# Interface Edits in a Minibinder Against a VTC Domain-Containing Protein

The target was a VTC domain-containing protein from Actinomycetes.

Target sequence: MTPVGLADVLGQAALQTRVDRKYVVPVHQLPDLLGQLAAYAQVLEIDGERSFRYESVYFDTPLLASYHCAAYRRRRRFKVRTRTYLDSAQCWLEVKISGARGSITKHRLPYHPQDRATVRPGRAFVDEALVREAVAPASGSTLAPVLVTGYRRTTLLLPATASRVTVDTALTWQDGDLVLRLPDLAVVETKTGSAATHADRLLWRAGLRPVRISKYATGLAALRPDLPDSPWRRTLRRHFQGGTAPVGTAPTTIPHRSVQEASCV

Starting binder sequence: MTDEEVEEDKPPIYKELKKFSDDPEYQRLLKRQFKAFRAVYGKLSVSPEALDEYNKANKELILFGAKRGAPLAIYAALEM

Folding the sequences together gives this model.
Amino acid sequence: MTPVGLADVLGQAALQTRVDRKYVVPVHQLPDLLGQLAAYAQVLEIDGERSFRYESVYFDTPLLASYHCAAYRRRRRFKVRTRTYLDSAQCWLEVKISGARGSITKHRLPYHPQDRATVRPGRAFVDEALVREAVAPASGSTLAPVLVTGYRRTTLLLPATASRVTVDTALTWQDGDLVLRLPDLAVVETKTGSAATHADRLLWRAGLRPVRISKYATGLAALRPDLPDSPWRRTLRRHFQGGTAPVGTAPTTIPHRSVQEASCV
Amino acid sequence: MTDEEVEEDKPPIYKELKKFSDDPEYQRLLKRQFKAFRAVYGKLSVSPEALDEYNKANKELILFGAKRGAPLAIYAALEM
Repeated sequence: MTPVGLADVLGQAALQTRVDRKYVVPVHQLPDLLGQLAAYAQVLEIDGERSFRYESVYFDTPLLASYHCAAYRRRRRFKVRTRTYLDSAQCWLEVKISGARGSITKHRLPYHPQDRATVRPGRAFVDEALVREAVAPASGSTLAPVLVTGYRRTTLLLPATASRVTVDTALTWQDGDLVLRLPDLAVVETKTGSAATHADRLLWRAGLRPVRISKYATGLAALRPDLPDSPWRRTLRRHFQGGTAPVGTAPTTIPHRSVQEASCV
Repeated sequence: MTDEEVEEDKPPIYKELKKFSDDPEYQRLLKRQFKAFRAVYGKLSVSPEALDEYNKANKELILFGAKRGAPLAIYAALEM
């Protein structure tokens, strides 16, 4: 088990992923799942840490073209986001394009963390990526921040199948002043060439089947119930109902006796 | 000490890879990547050629670090 050999496998696996499966897993089941994976997996560890904090800012057009392409299951779909690895302040502007037959193209630009809420320094990069991949409806449109997501990620490598598993916990979504927190759920994602991994089989034996979930689309639908949500309706009903706790009701402006004066009377 | 270039504004992956500064392959990859980055960041337009060059240069630098066990480079490669 040499670091160089592992690095070579990681680099190649990262470029060859063909099948993604996503699962919603109760956090209390994670210790048993991870214990069963221990014989097959290596965990990414940096400076003694195995769990890393991420923040993503998702951008969309005023009419939510990115969201609606996913919601109506269009052949070509796109996502534009910054993603910040908070522990090291590493930030990337990412354009992910999904095509017919499941092809995926990713474009990543190193980015300043202080710019994470704007596409302006990378706007031409995003526009060229979208035109290149024939996603013309979004090209040249305003792209503004729509949703901020947060999570902690643990990454596992399964060398026998050249595959990987990510476990995302401490899930949060923020849409303006509305916040959704799902601390009792994890999103587990398996990435492999073509065959089911040992992780997939363990999850299936535990009664956990792949679900349709997107951090952007599912989170936005949970916070904006008026949006079309057909691809995620089962996931929303099954997993997002019990954990939804939007922060704050809009304050009512009370006729203006101050709170201190009111309490003294 | 703050360096005279934009050291404090660069992604931490560049700081991690500085330990390879005496490696001629690293210097070639870094120079290529930096030139390509300047052709796409903060620009009003980006040509298809500039985008292609950036994607190639960025990928090669990340893989260079990942093959040598650099933790942030490995992490970046996994997200590609």

All structures and binding outcomes were computed predictions, untested by experiment.

## Trial 1

The edits Asp9 to Ile and Lys10 to Met were predicted to be strongly favorable for binding. The starting binder could not be placed reliably, whereas Ile9 now rested on target Tyr111 and Met10 on target Pro110. These rings probably suited nonpolar partners better than charged ones. The variant became the reference, the design on which edits were next made.

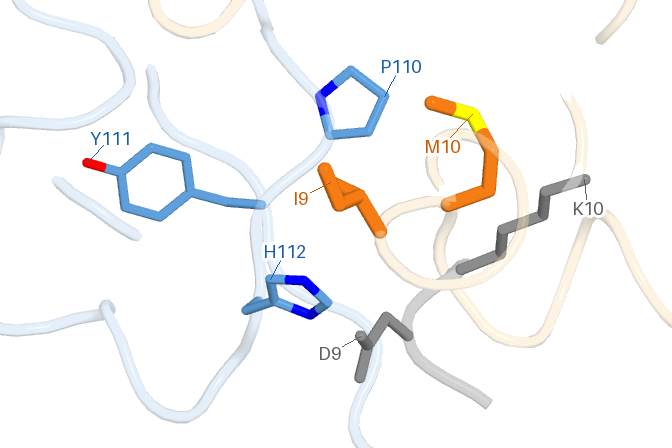
Asp9 to Ile and Lys10 to Met near target Pro110, Tyr111 and His112 (blue), with the old binder overlaid on the new pose, old side chains gray and new ones orange. These views use one predicted model apiece and draw its polar contacts as dashes; the text counts only contacts that most of the models share.

## Trial 2

This trial considered Pro12 to Gly, Tyr41 to Phe and Ile74 to Leu. Predicted affinity fell far below that of the reference, which was retained. Pro12 had contacted target Ala89 and Gln90, Tyr41 target Leu109, Tyr111 and Pro121, and Ile74 target Leu6. The variant had no dependable pose. Flexible glycine may have loosened the start of helix 2, but no edit was isolated.

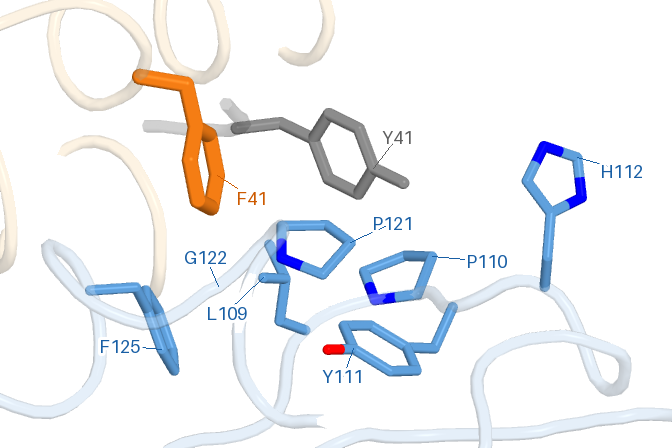
Tyr41 to Phe, overlaid on the earlier pose, near target Leu109, Tyr111 and Pro121.

## Trial 3

Once Gln33 to Phe and Gly42 to Gln were made, the binder was expected to grip the target more tightly. Position 33 in helix 3, formerly without a steady partner, now grazed target Pro110. Loop residue Gln42 kept the backbone hydrogen bond to target Pro121 and added packing against it, while binder Tyr41 lost target Tyr111. Either added contact could have helped, and both edits were carried forward.

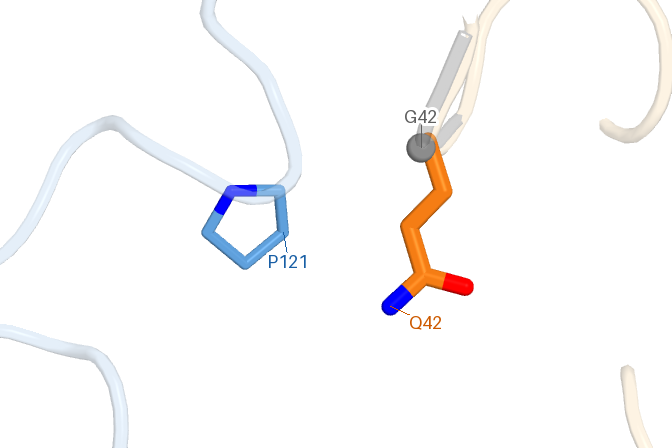
Gly42 to Gln beside target Pro121.

## Trial 4

The model suggested that Pro11 to Ser and Tyr75 to Arg left affinity far lower than before. Pro11 had lain against target Gln90 and Pro110, and Tyr75 against target Leu44, Ile46 and Phe52. No reliable pose remained to distinguish a more flexible loop from altered packing on helix 5. Neither edit was kept.

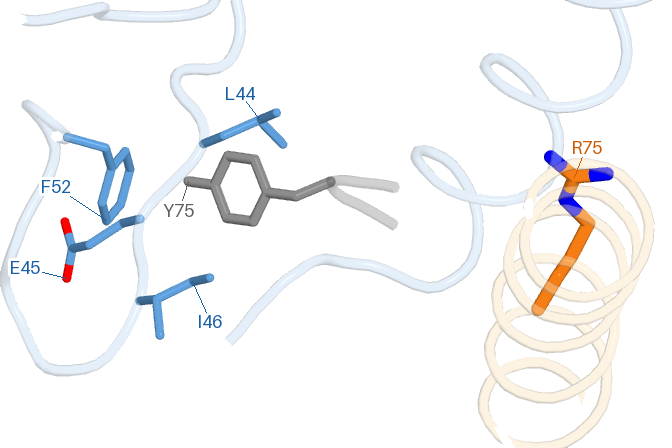
Tyr75 to Arg, overlaid on the earlier pose, near target Leu44, Ile46 and Phe52.

## Trial 5

Glu8 to Met with Leu51 to Arg was predicted to be strongly unfavorable and was discarded. Position 8 only brushed target His112 in either form. In helix 4, Arg51 preserved leucine's packing against target His107, Phe125, Glu128 and Ala129, adding a hydrogen bond to His107 and a salt bridge to Glu128. However, it also approached target Arg132, so repulsion and the cost of burying a charge may have outweighed those bonds.

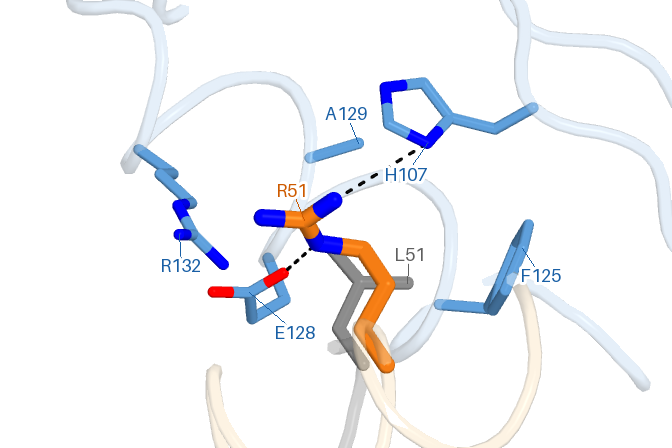
Leu51 to Arg among target His107, Phe125, Glu128 and Arg132.

## Trial 6

The next edits were Leu78 to Glu and Glu79 to Tyr. Relative to the reference, predicted affinity was lowered, and both were dropped. Position 78 exchanged nonpolar contact with target Leu10 and Leu44 for salt bridges to target Arg83 and Arg108. Tyr79 lost glutamate's bridges to target Arg83 and Arg153, and the pose shifted. The relocated acid apparently could not replace the original arrangement.

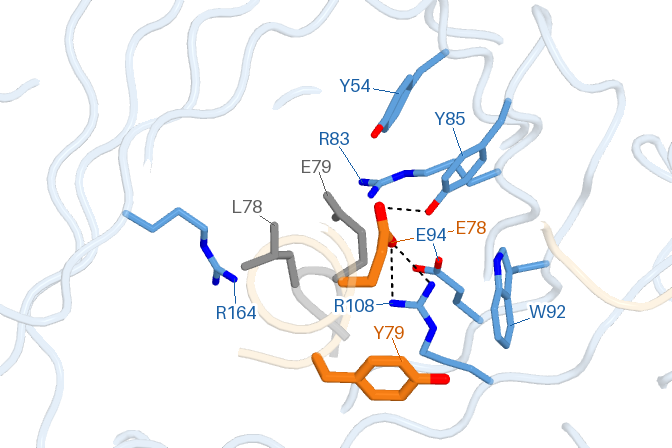
Leu78 to Glu and Glu79 to Tyr near target Arg83, Tyr85, Arg108 and Arg164.

## Trial 7

With Ile9 to Ala and Pro12 to Ala in place, the binder was expected to hold the target more loosely. Ile9 had packed against target His112 in this reference, and Pro12 against target Ala89 and Gln90. The alanines scarcely reached the target, suggesting that side-chain bulk mattered at one or both sites. The reference stood.

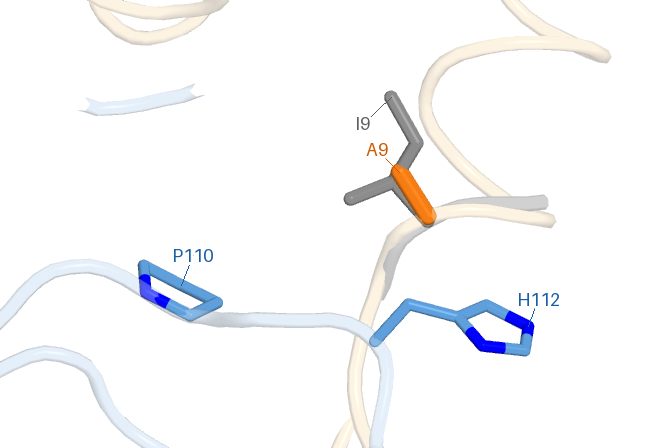
Ile9 to Ala near target Pro110 and His112.

## Trial 8

According to the model, Val46 to Trp, Asn58 to Gln and Ile62 to Trp left affinity much lower. Trp46 retained valine's partners, target Ala124 and Glu128. At two formerly marginal positions, Gln58 hydrogen-bonded to the backbone of target Arg108, and Trp62 packed against target Trp92 and Arg108. Yet binder Tyr41 lost its packing and Gln42 its hydrogen bond at target Pro121, and binder Tyr14 lost target Pro110. The added bulk may have displaced these contacts, and the edits were set aside.

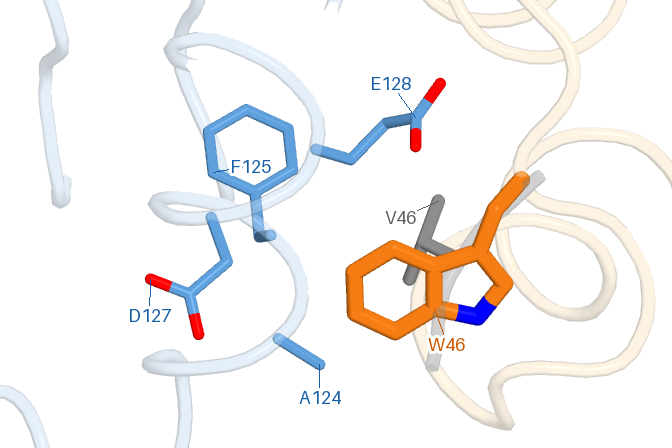
Val46 to Trp near target Ala124 and Glu128.

## Trial 9

Tyr41 to Gln with Asp52 to Glu was computed to be highly unfavorable, leaving the reference unchanged. Gln41 only skimmed target Leu109 and Pro121, where the ring had packed, and binder Val40 and Gln42 also lost contacts. Glu52 kept aspartate's charge but not its salt bridge to target Arg132. Both ring shape and acid length may have mattered.

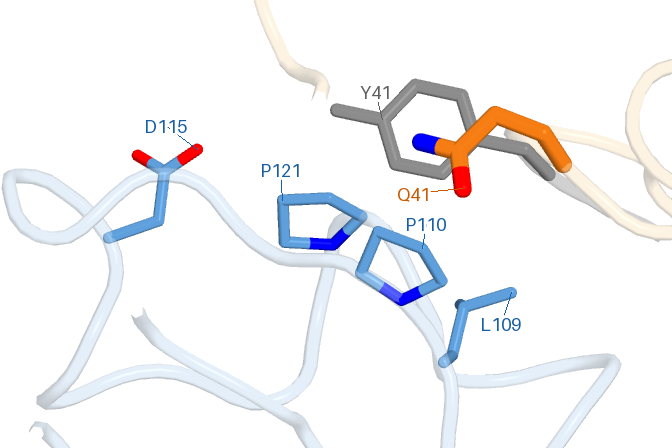
Tyr41 to Gln near target Leu109, Pro110 and Pro121.

## Trial 10

This trial paired Glu8 to Leu with Val40 to Leu. Predicted affinity was lowered, and neither was retained. Position 8 still only grazed target His112. Leu40 added target Leu109 to valine's contact with target Phe125, and binder Tyr41 regained target Tyr111. These contacts did not explain the decline.

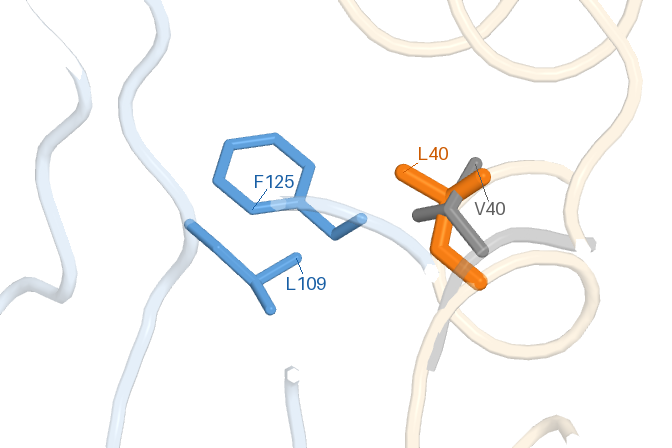
Val40 to Leu beside target Leu109 and Phe125.

## Trial 11

Once Gln42 to Gly, Leu44 to Glu and Tyr75 to Arg were made in the binder, its predicted grip tightened, and it became the reference. Gly42 kept the backbone bond to target Pro121 without glutamine's packing, and binder position 44 remained peripheral. Arg75 lost target Phe52 but lay along target Leu44, Ile46 and Tyr85, forming a salt bridge with Asp87 and a hydrogen bond with Ser88.

Arginine's nonpolar stem and charged tip plausibly suited this mixed surface, although its contribution was not isolated. Its tolerance here pointed toward Pro11 to Ser as the likelier liability in trial 4.

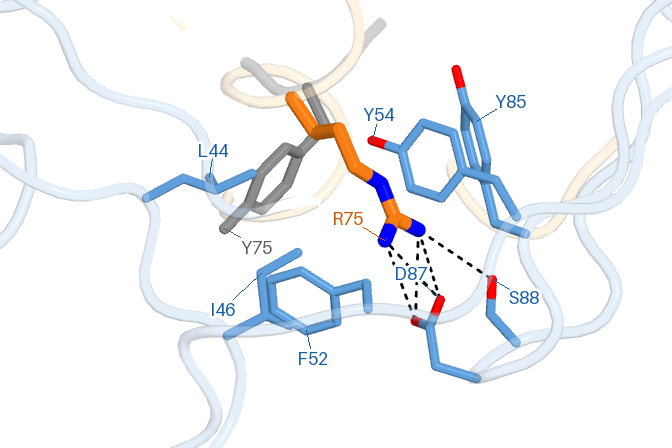
Tyr75 to Arg near target Leu44, Ile46, Tyr85, Asp87 and Ser88.

## Trial 12

The model indicated that Phe33 to Ile, Leu51 to Lys and Glu79 to His left affinity far lower, so the reference stayed. Ile33 lost a faint contact with target Pro110. Lys51 bridged to target Glu128 but gave up packing against Ala129 and Arg132. His79 hydrogen-bonded to target Thr155 in place of glutamate's bonds to target Tyr54, Tyr85, Arg83 and Arg153. Either change in charge could have been costly.

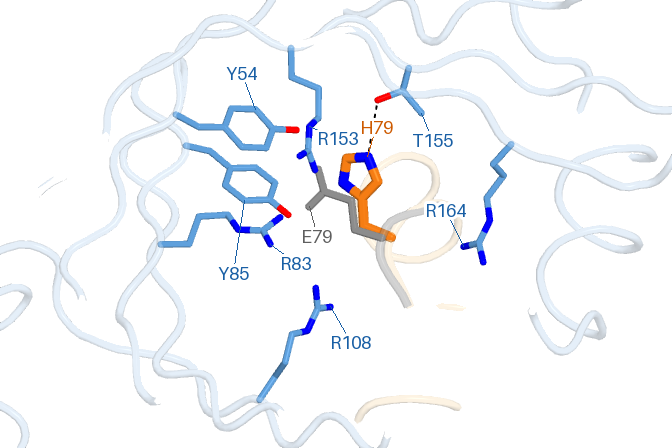
Glu79 to His among target Tyr54, Arg83, Tyr85, Arg153 and Thr155.

## Trial 13

Arg75 to Met with Glu79 to Asp had no appreciable predicted effect and was not adopted. Met75 lost arginine's polar bonds but kept its packing and added target Phe52. Asp79 preserved the salt bridges to target Arg83 and Arg153. Nonpolar bulk at 75 and negative charge at 79 thus appeared sufficient together.

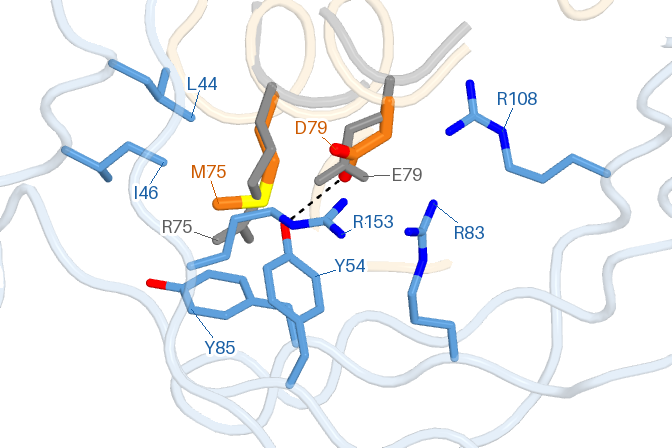
Arg75 to Met and Glu79 to Asp near target Leu44, Ile46, Arg83 and Arg153.

## Trial 14

This trial considered Phe37 to Val, Ala66 to Ile and Glu79 to Arg. Predicted affinity dropped sharply, and the reference was kept. Val37 lost the ring's contacts with target Leu109 and Pro110, while Ile66 settled against target Leu10, which alanine had hardly reached. Arg79 lost the salt bridges and sat near target Arg81, Arg83 and Lys106. Charge repulsion and lost aromatic packing were both plausible causes.

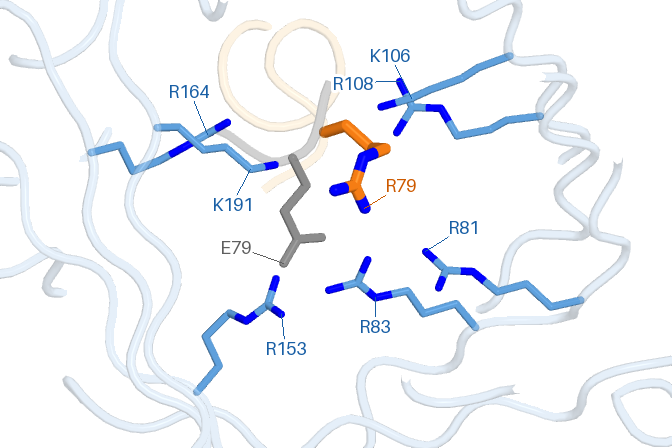
Glu79 to Arg near target Arg81, Arg83, Lys106 and Arg153.

## Trial 15

After Leu51 to Phe, Ile62 to Tyr and Leu78 to Pro, the binder was expected to grip far more loosely, and the edits were rejected. Phe51 kept leucine's partners, and Tyr62 lost only glancing contacts. Pro78 abandoned the site formed by target Leu10, Leu44, Thr155, Leu157 and Arg164, along with the backbone hydrogen bond to Arg164, and the pose shifted. Proline, which lacks an amide hydrogen, may have distorted helix 5.

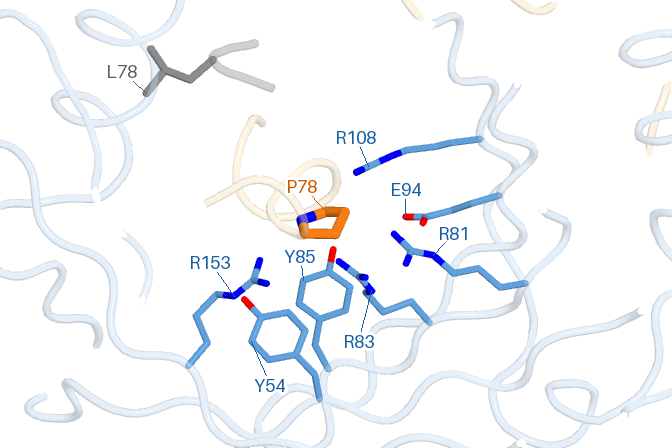
Leu78 to Pro, with the old binder overlaid on the new pose, near target Tyr54, Arg108 and Arg153.

## What the predictions favored

The best design came from trial 11 and was predicted to bind far better than the start. It carried Asp9 to Ile, Lys10 to Met, Gln33 to Phe, Leu44 to Glu and Tyr75 to Arg.

Final binder sequence: MTDEEVEEIMPPIYKELKKFSDDPEYQRLLKRFFKAFRAVYGKESVSPEALDEYNKANKELILFGAKRGAPLAIRAALEM

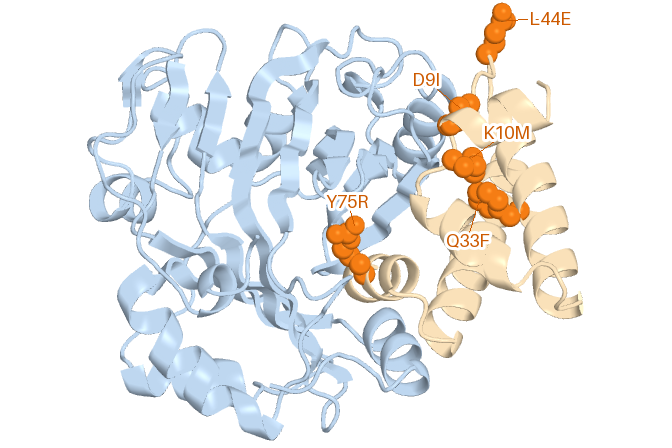
The final complex, with the target pale blue, the binder pale orange and side chains differing from the start as orange spheres.

Because edits came in groups, preferences at single positions remained inferences. Around target Leu109, Pro110, Tyr111 and Pro121, the predictions favored sizeable nonpolar residues at binder positions 9 and 10 and the aromatic rings of Phe37 and Tyr41, with binder Pro11 and Pro12 preserved beside target Gln90. On helix 4 they favored Leu51 against target Phe125 and Asp52 opposite target Arg132. On helix 5 they favored a long side chain such as Arg or Met at 75, Leu78 among the target's leucines, and an acid at 79 facing target Arg83 and Arg153.

The predictions disfavored combinations that put positive charge at binder position 51, Glu or Pro at 78, a non-acidic residue at 79, or large aromatics at 46 and 62, even where new contacts formed.